The target is a thioredoxin domain-containing protein from Neocallimastigaceae.

Target sequence: MKTVQLYDIPKFDQIIEEQVATGNPVFTVFLSDIDPETSQYWCPDCVQADPYIRKAVGSIDNAILVECFVGPKSGYKNVPTHPYRVHPKVQLKAIPTIMLWNKDGLVKSLIIETIEQCEMLDEFVKSIN

Starting binder: QQEREPTAKELARDERSIRFAFENFGDEYKDRLYNYYVRKIGSPKYRAVFDRVYAEYLAKAAQ

This is the structural model for those sequences.
Amino acid sequence: MKTVQLYDIPKFDQIIEEQVATGNPVFTVFLSDIDPETSQYWCPDCVQADPYIRKAVGSIDNAILVECFVGPKSGYKNVPTHPYRVHPKVQLKAIPTIMLWNKDGLVKSLIIETIEQCEMLDEFVKSIN
Amino acid sequence: QQEREPTAKELARDERSIRFAFENFGDEYKDRLYNYYVRKIGSPKYRAVFDRVYAEYLAKAAQ
Repeated sequence: MKTVQLYDIPKFDQIIEEQVATGNPVFTVFLSDIDPETSQYWCPDCVQADPYIRKAVGSIDNAILVECFVGPKSGYKNVPTHPYRVHPKVQLKAIPTIMLWNKDGLVKSLIIETIEQCEMLDEFVKSIN
Repeated sequence: QQEREPTAKELARDERSIRFAFENFGDEYKDRLYNYYVRKIGSPKYRAVFDRVYAEYLAKAAQ
């Protein structure tokens, strides 16, 4: 599994285009930034989901995981104009959310805020094989 | 600064995800989960959960 960390939100479209051009499976996961105090996400749902994401995507040969960080809590929570929330294809509703992309655009998405949703990840990632 | 005490449902949820992390990735998550649940949140209930789940993991790994 190749991991790409994307902090620079304006580069999102360029990075996705570049990664899908490789012909490998491309997943984006939208996550809170890491809190330097704990070395963990400021969003508890992201703390919970992280090992489930790694296990599921890591099971897919040559998968590319683009970690799309939404920025600090103050720039995301209750900010309806956040670039990922208003992005025409992403239209982010919750973090964490995982999406599958191909050269034609967004294929499917899954909100993974709960453990039950995290447990759906194995099925979610397999539909590209 | 004290975080609020976790509910029984929150403890069960977080125990489940902590166990998943150890079972699939071993020690890779140990320090990060300890720092988050035990040090930052700071509840004795989370410390008890973490210590129990980690001990269970170590016992299985020794088999």

All structures and effects on binding described here are computed, and none has been measured.

The first candidate carries F25Y. Phe25, in the binder's first helix, rests against the target's Pro51, Arg54 and Lys55. The mutation seems to diminish predicted affinity sharply and is dropped. Tyrosine keeps these contacts and adds a hydrogen bond to the Lys55 backbone, so contacts alone do not explain the loss; the hydroxyl may be costly to accommodate.

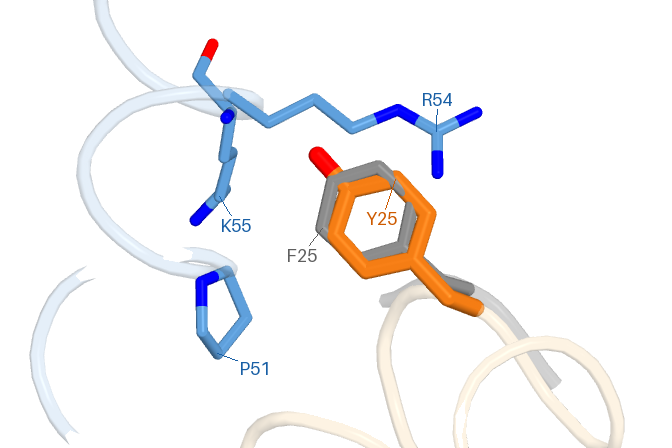
F25Y beside the target's Pro51, Arg54 and Lys55, with the old side chain in gray, the new one in orange and target residues in blue. Each close-up shows one of several predicted models, with close polar atoms joined by dashes; the text goes by what most predictions agree on, which may be fewer bonds.

R13K alters a first-helix arginine that packs on the target's Ile115. The candidate is predicted to bind more tightly and becomes the parent. Lysine retains the packing and gains a hydrogen bond to the target's Gln48, which its shorter side chain may be better placed to reach.

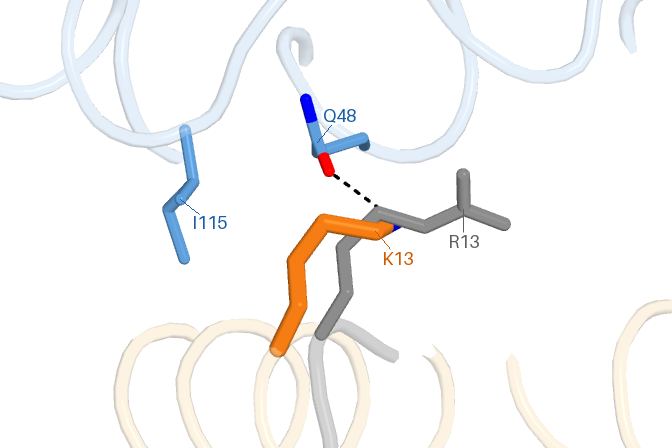
R13K with the target's Gln48 and Ile115.

L33Y replaces a second-helix leucine with no consistent target contact. The predicted effect on binding is favorable, and the mutation is carried forward. Tyr33 only grazes the target's Gln40, Val47 and Pro51, while binder Tyr36 loses its packing on Pro44. The ring may fill space at the interface edge, although such light contacts explain little.

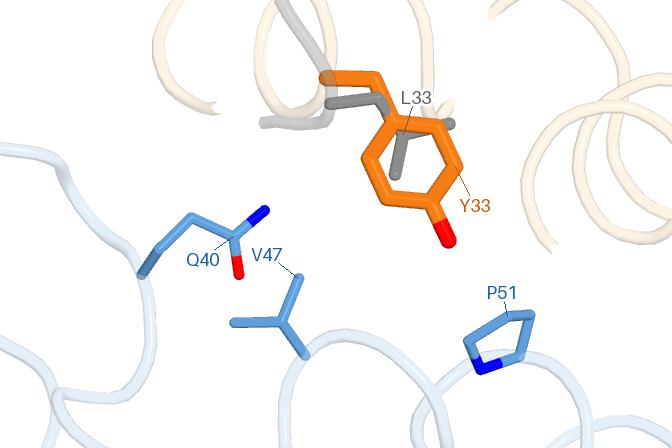
L33Y with the target's Gln40, Val47 and Pro51.

F25Y is next applied to this parent, where Phe25 still lies against the target's Pro51, Arg54 and Lys55. The modelled interaction suffers greatly, and phenylalanine stays. The hydrogen bond to the Lys55 backbone reappears, and binder Ser17 loses contact with the target's Tyr52. A loss in both backgrounds suggests that the hydroxyl itself is unwelcome.

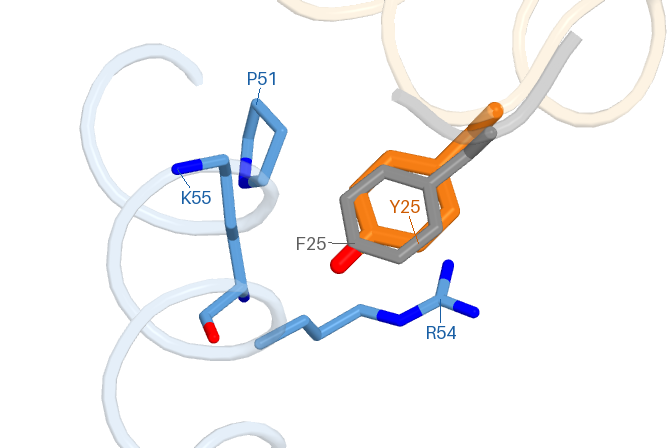
F25Y with the target's Pro51, Arg54 and Lys55.

S17V changes a first-helix serine that touches the target's Tyr52. It seems to enhance predicted affinity, and the candidate becomes the parent. Valine packs on Gln48 as well as Tyr52, and binder Lys13 now also packs on Gln48, though binder Arg16 loses a salt bridge to Glu116. A compact nonpolar group probably fills this space better than a hydroxyl.

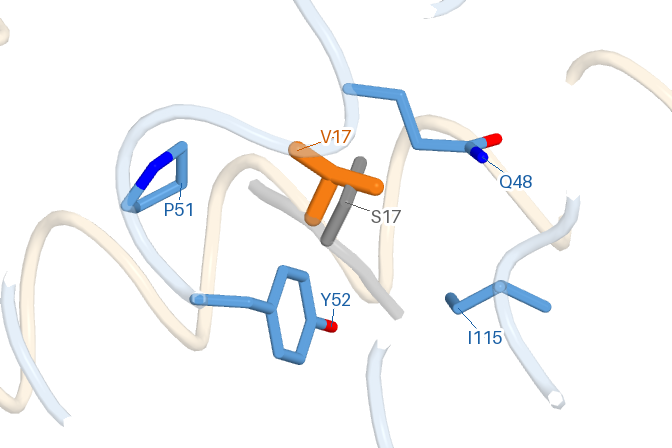
S17V with the target's Gln48, Pro51, Tyr52 and Ile115.

E28D shortens a second-helix glutamate that forms a salt bridge with the target's Arg54. In the prediction, the candidate is probably indistinguishable from the parent, which is retained. Aspartate makes the same bridge, suggesting that either acid can reach the arginine.

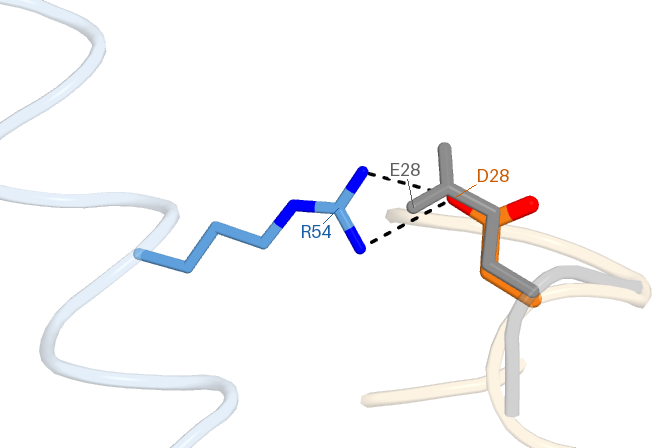
E28D with the target's Arg54.

F20Y adds a hydroxyl to a first-helix ring lying against the target's Pro51, Tyr52 and Lys55. The computed effect on binding is neutral, and the parent stands. The packing is preserved, and this hydroxyl, unlike that at binder position 25, presumably has room.

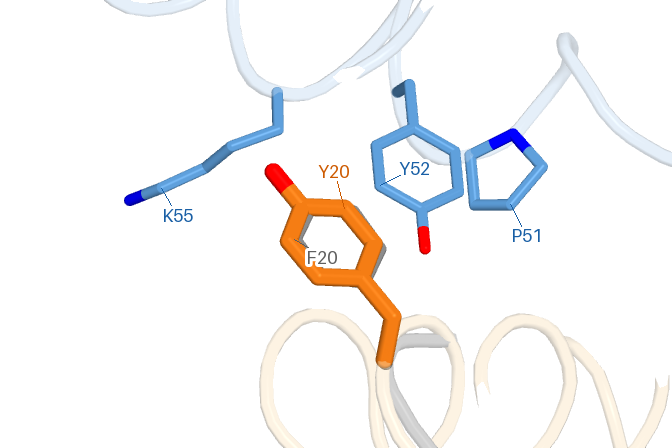
F20Y with the target's Pro51, Tyr52 and Lys55.

Y33E puts an acid in place of the tyrosine that brushes the target's Gln40, Val47 and Pro51. The predicted interaction suffers, so tyrosine is kept. Glutamate retains only a faint contact with Gln40. Like the original leucine, it may cover less of this surface than the ring, and its charge may be unwelcome near the target's Asp50.

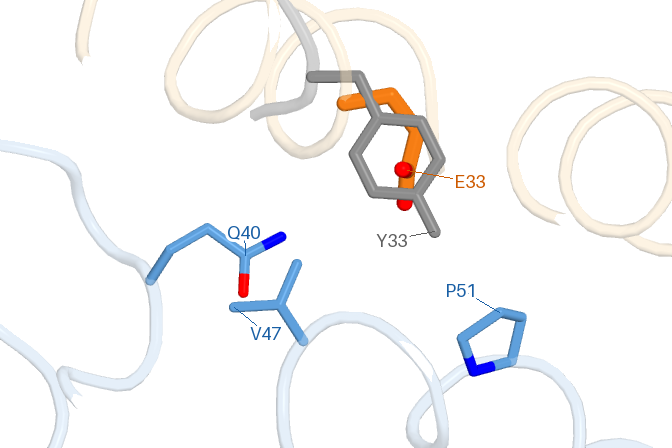
Y33E with the target's Gln40, Val47 and Pro51.

V17M lengthens the binder side chain that meets the target's Gln48 and Tyr52. It seems to diminish affinity in the model and is set aside. Methionine touches the same residues, so the contacts give no clear cause; a long, flexible chain may fit less neatly than valine.

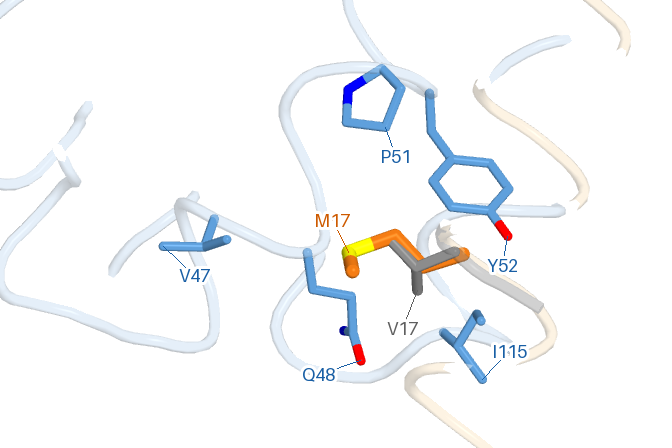
V17M with the target's Val47, Gln48, Pro51, Tyr52 and Ile115.

N24W enlarges a first-helix asparagine that, in the parent, scarcely reaches the target's Lys55. Predicted binding is probably no different, and the mutation is not adopted. Tryptophan does pack on Lys55, but covering a flexible surface lysine may be worth little.

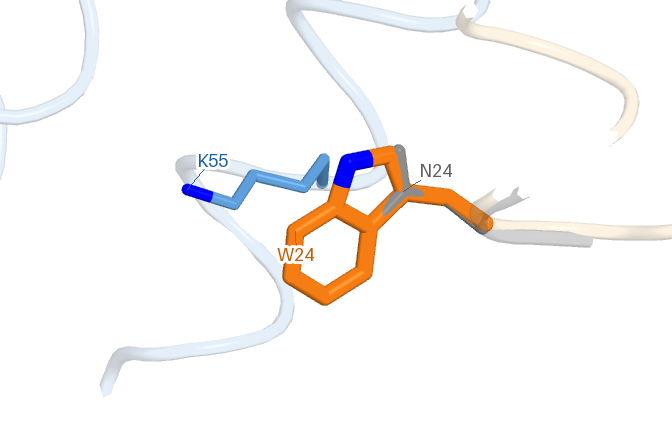
N24W with the target's Lys55.

V17W introduces a bulky ring where valine contacts the target's Gln48 and Tyr52. The predicted effect is strongly detrimental, and valine remains. Tryptophan additionally reaches the target's Val47 and Ile115, but binder Lys13 loses both its hydrogen bond and its packing with Gln48. Together with the methionine result, this suggests a space that larger residues overfill.

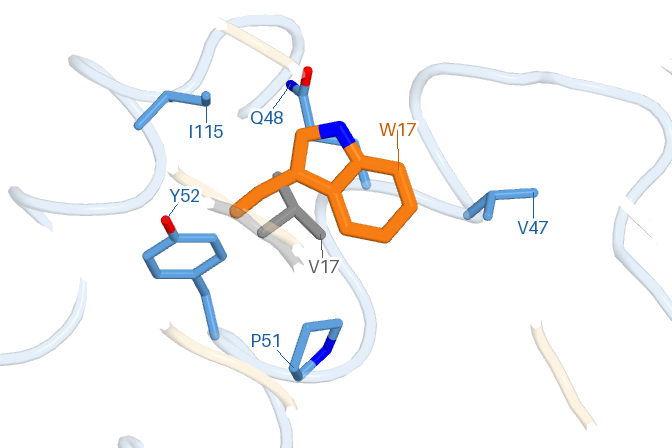
V17W with the target's Val47, Gln48, Pro51, Tyr52 and Ile115.

A21G removes a first-helix methyl group that sits on the target's Pro51. The modelled interaction suffers severely, and the parent is unchanged. Glycine hardly reaches the proline, and binder Tyr29 loses its hydrogen bond to the target's Asp50. The mutation probably leaves a gap and may also loosen the helix.

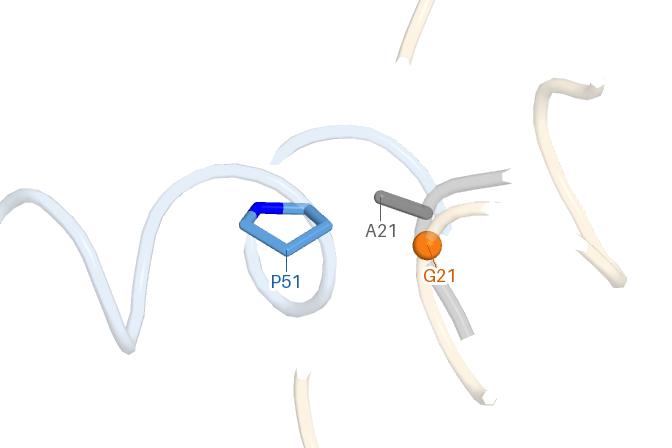
A21G with the target's Pro51.

R32N replaces a second-helix arginine that hydrogen-bonds to the target's Gln40 and forms a salt bridge with Asp50. It seems to leave predicted affinity intact, and the parent is kept. Residue 32 now makes only a backbone hydrogen bond with Gln40, implying that the salt bridge contributes little on balance.

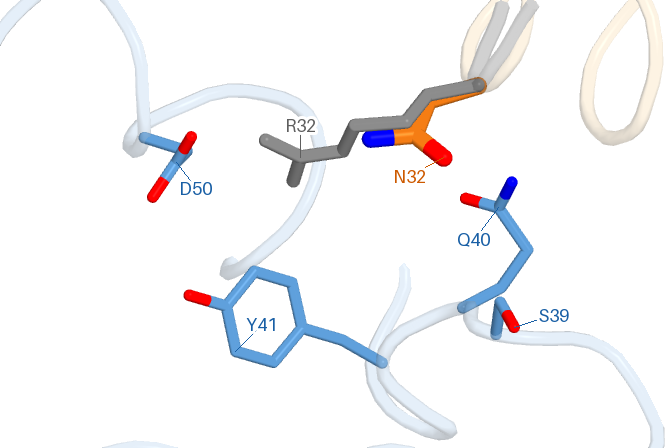
R32N with the target's Ser39, Gln40, Tyr41 and Asp50.

Y36M exchanges a second-helix ring that rests on the target's Gln40 and Val47. The candidate is predicted to bind far more loosely and is discarded. Methionine touches the same residues, but binder Lys40 no longer packs on the target's Thr38, nor Lys13 on Gln48. A broad, rigid ring may seat the binder more firmly than a flexible chain.

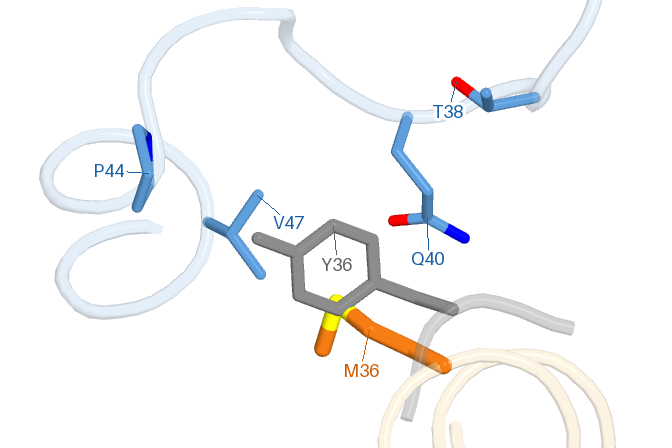
Y36M with the target's Thr38, Gln40, Pro44 and Val47.

Y29I replaces a second-helix tyrosine that hydrogen-bonds to the target's Asp50 and packs on Asp50 and Pro51. The computed effect on binding is highly detrimental, so tyrosine stays. Isoleucine loses these contacts and merely skims the target's Arg54, apparently lacking both the reach and the hydrogen-bond donor that the site favors.

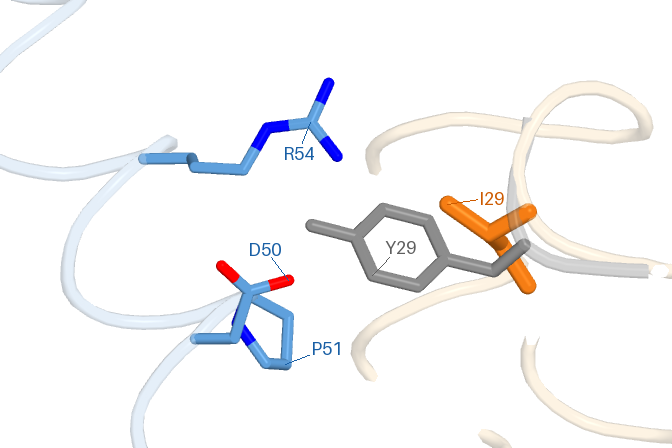
Y29I with the target's Asp50, Pro51 and Arg54.

F25I substitutes a branched aliphatic side chain for the ring on the target's Pro51, Arg54 and Lys55. The predicted interaction suffers greatly, and the candidate is dropped. The binder shifts, Ile25 meets the target's Tyr7 instead, and the salt bridge from binder Glu28 to Arg54 disappears. The phenyl ring probably helps fix the binder's position.

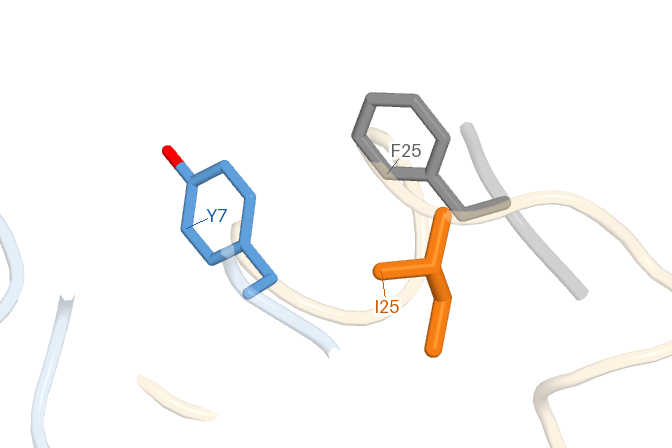
F25I with the target's Tyr7, the old binder being superimposed on the new pose.

A21M lengthens the alanine that contacts the target's Pro51. It seems to diminish predicted affinity and is not retained. Methionine still touches the proline, but binder Val17, Glu28 and Tyr29 lose their respective contact with Tyr52, salt bridge to Arg54 and hydrogen bond to Asp50. With glycine also disfavored, the space appears sized for a methyl group.

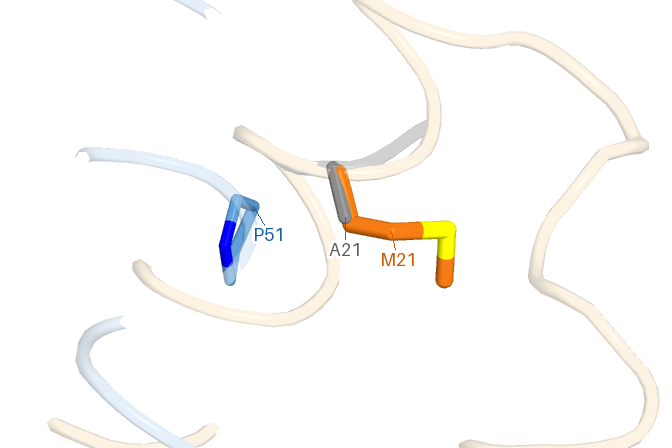
A21M with the target's Pro51.

F25L places leucine where the phenyl ring meets the target's Pro51, Arg54 and Lys55. Predicted binding is probably looser than the parent's, and phenylalanine is kept. Leucine preserves these contacts, perhaps explaining why it costs less than isoleucine. However, binder Glu28 loses its bridge to Arg54, and Tyr29 its hydrogen bond to Asp50 and packing on Pro51. The site seems to prefer a flat ring without a hydroxyl.

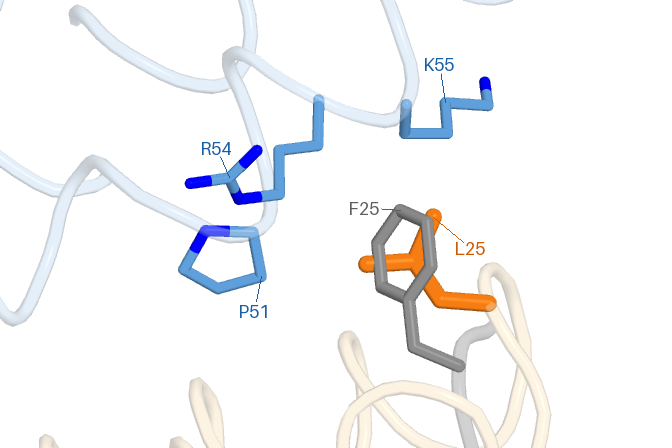
F25L with the target's Pro51, Arg54 and Lys55.

The best design overall is R13K+S17V+L33Y, which has a confidently modelled interface and is predicted to bind far better than the starting binder.

Final sequence: QQEREPTAKELAKDERVIRFAFENFGDEYKDRYYNYYVRKIGSPKYRAVFDRVYAEYLAKAAQ

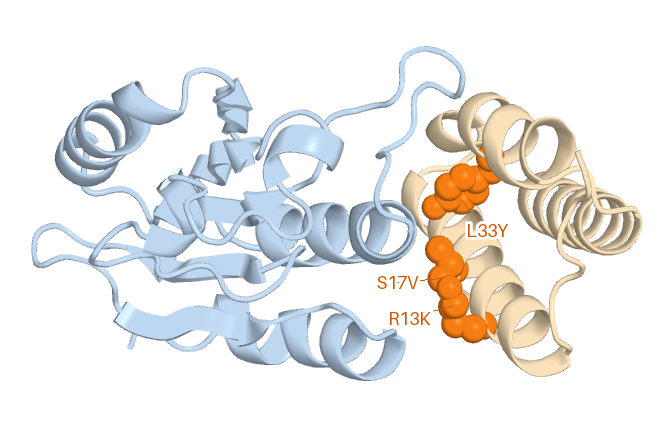
The final complex, with the target in pale blue, the binder in pale orange and the side chains that differ from the start as orange spheres.

The predictions favor a binder that fits closely around the target's Pro51 and its helical neighbors. On the binder, this means an unsubstituted phenyl ring at position 25, alanine at 21, a tyrosine at 29 to hydrogen-bond with the target's Asp50, and a tyrosine at 36 against Gln40 and Val47. Valine at 17 and lysine at 13 suit the target's Gln48, and tyrosine is preferred at 33 despite its light contacts. There is more latitude elsewhere: either phenylalanine or tyrosine serves at binder position 20, either acid at 28, and the changes tried at 24 and 32 make little predicted difference. The models disfavor large residues at 17, glycine or methionine at 21, glutamate at 33, a hydroxyl on the ring at 25, and nonaromatic replacements at 25, 29 and 36. An added contact does not reliably improve predicted binding, particularly when neighboring contacts are lost with it.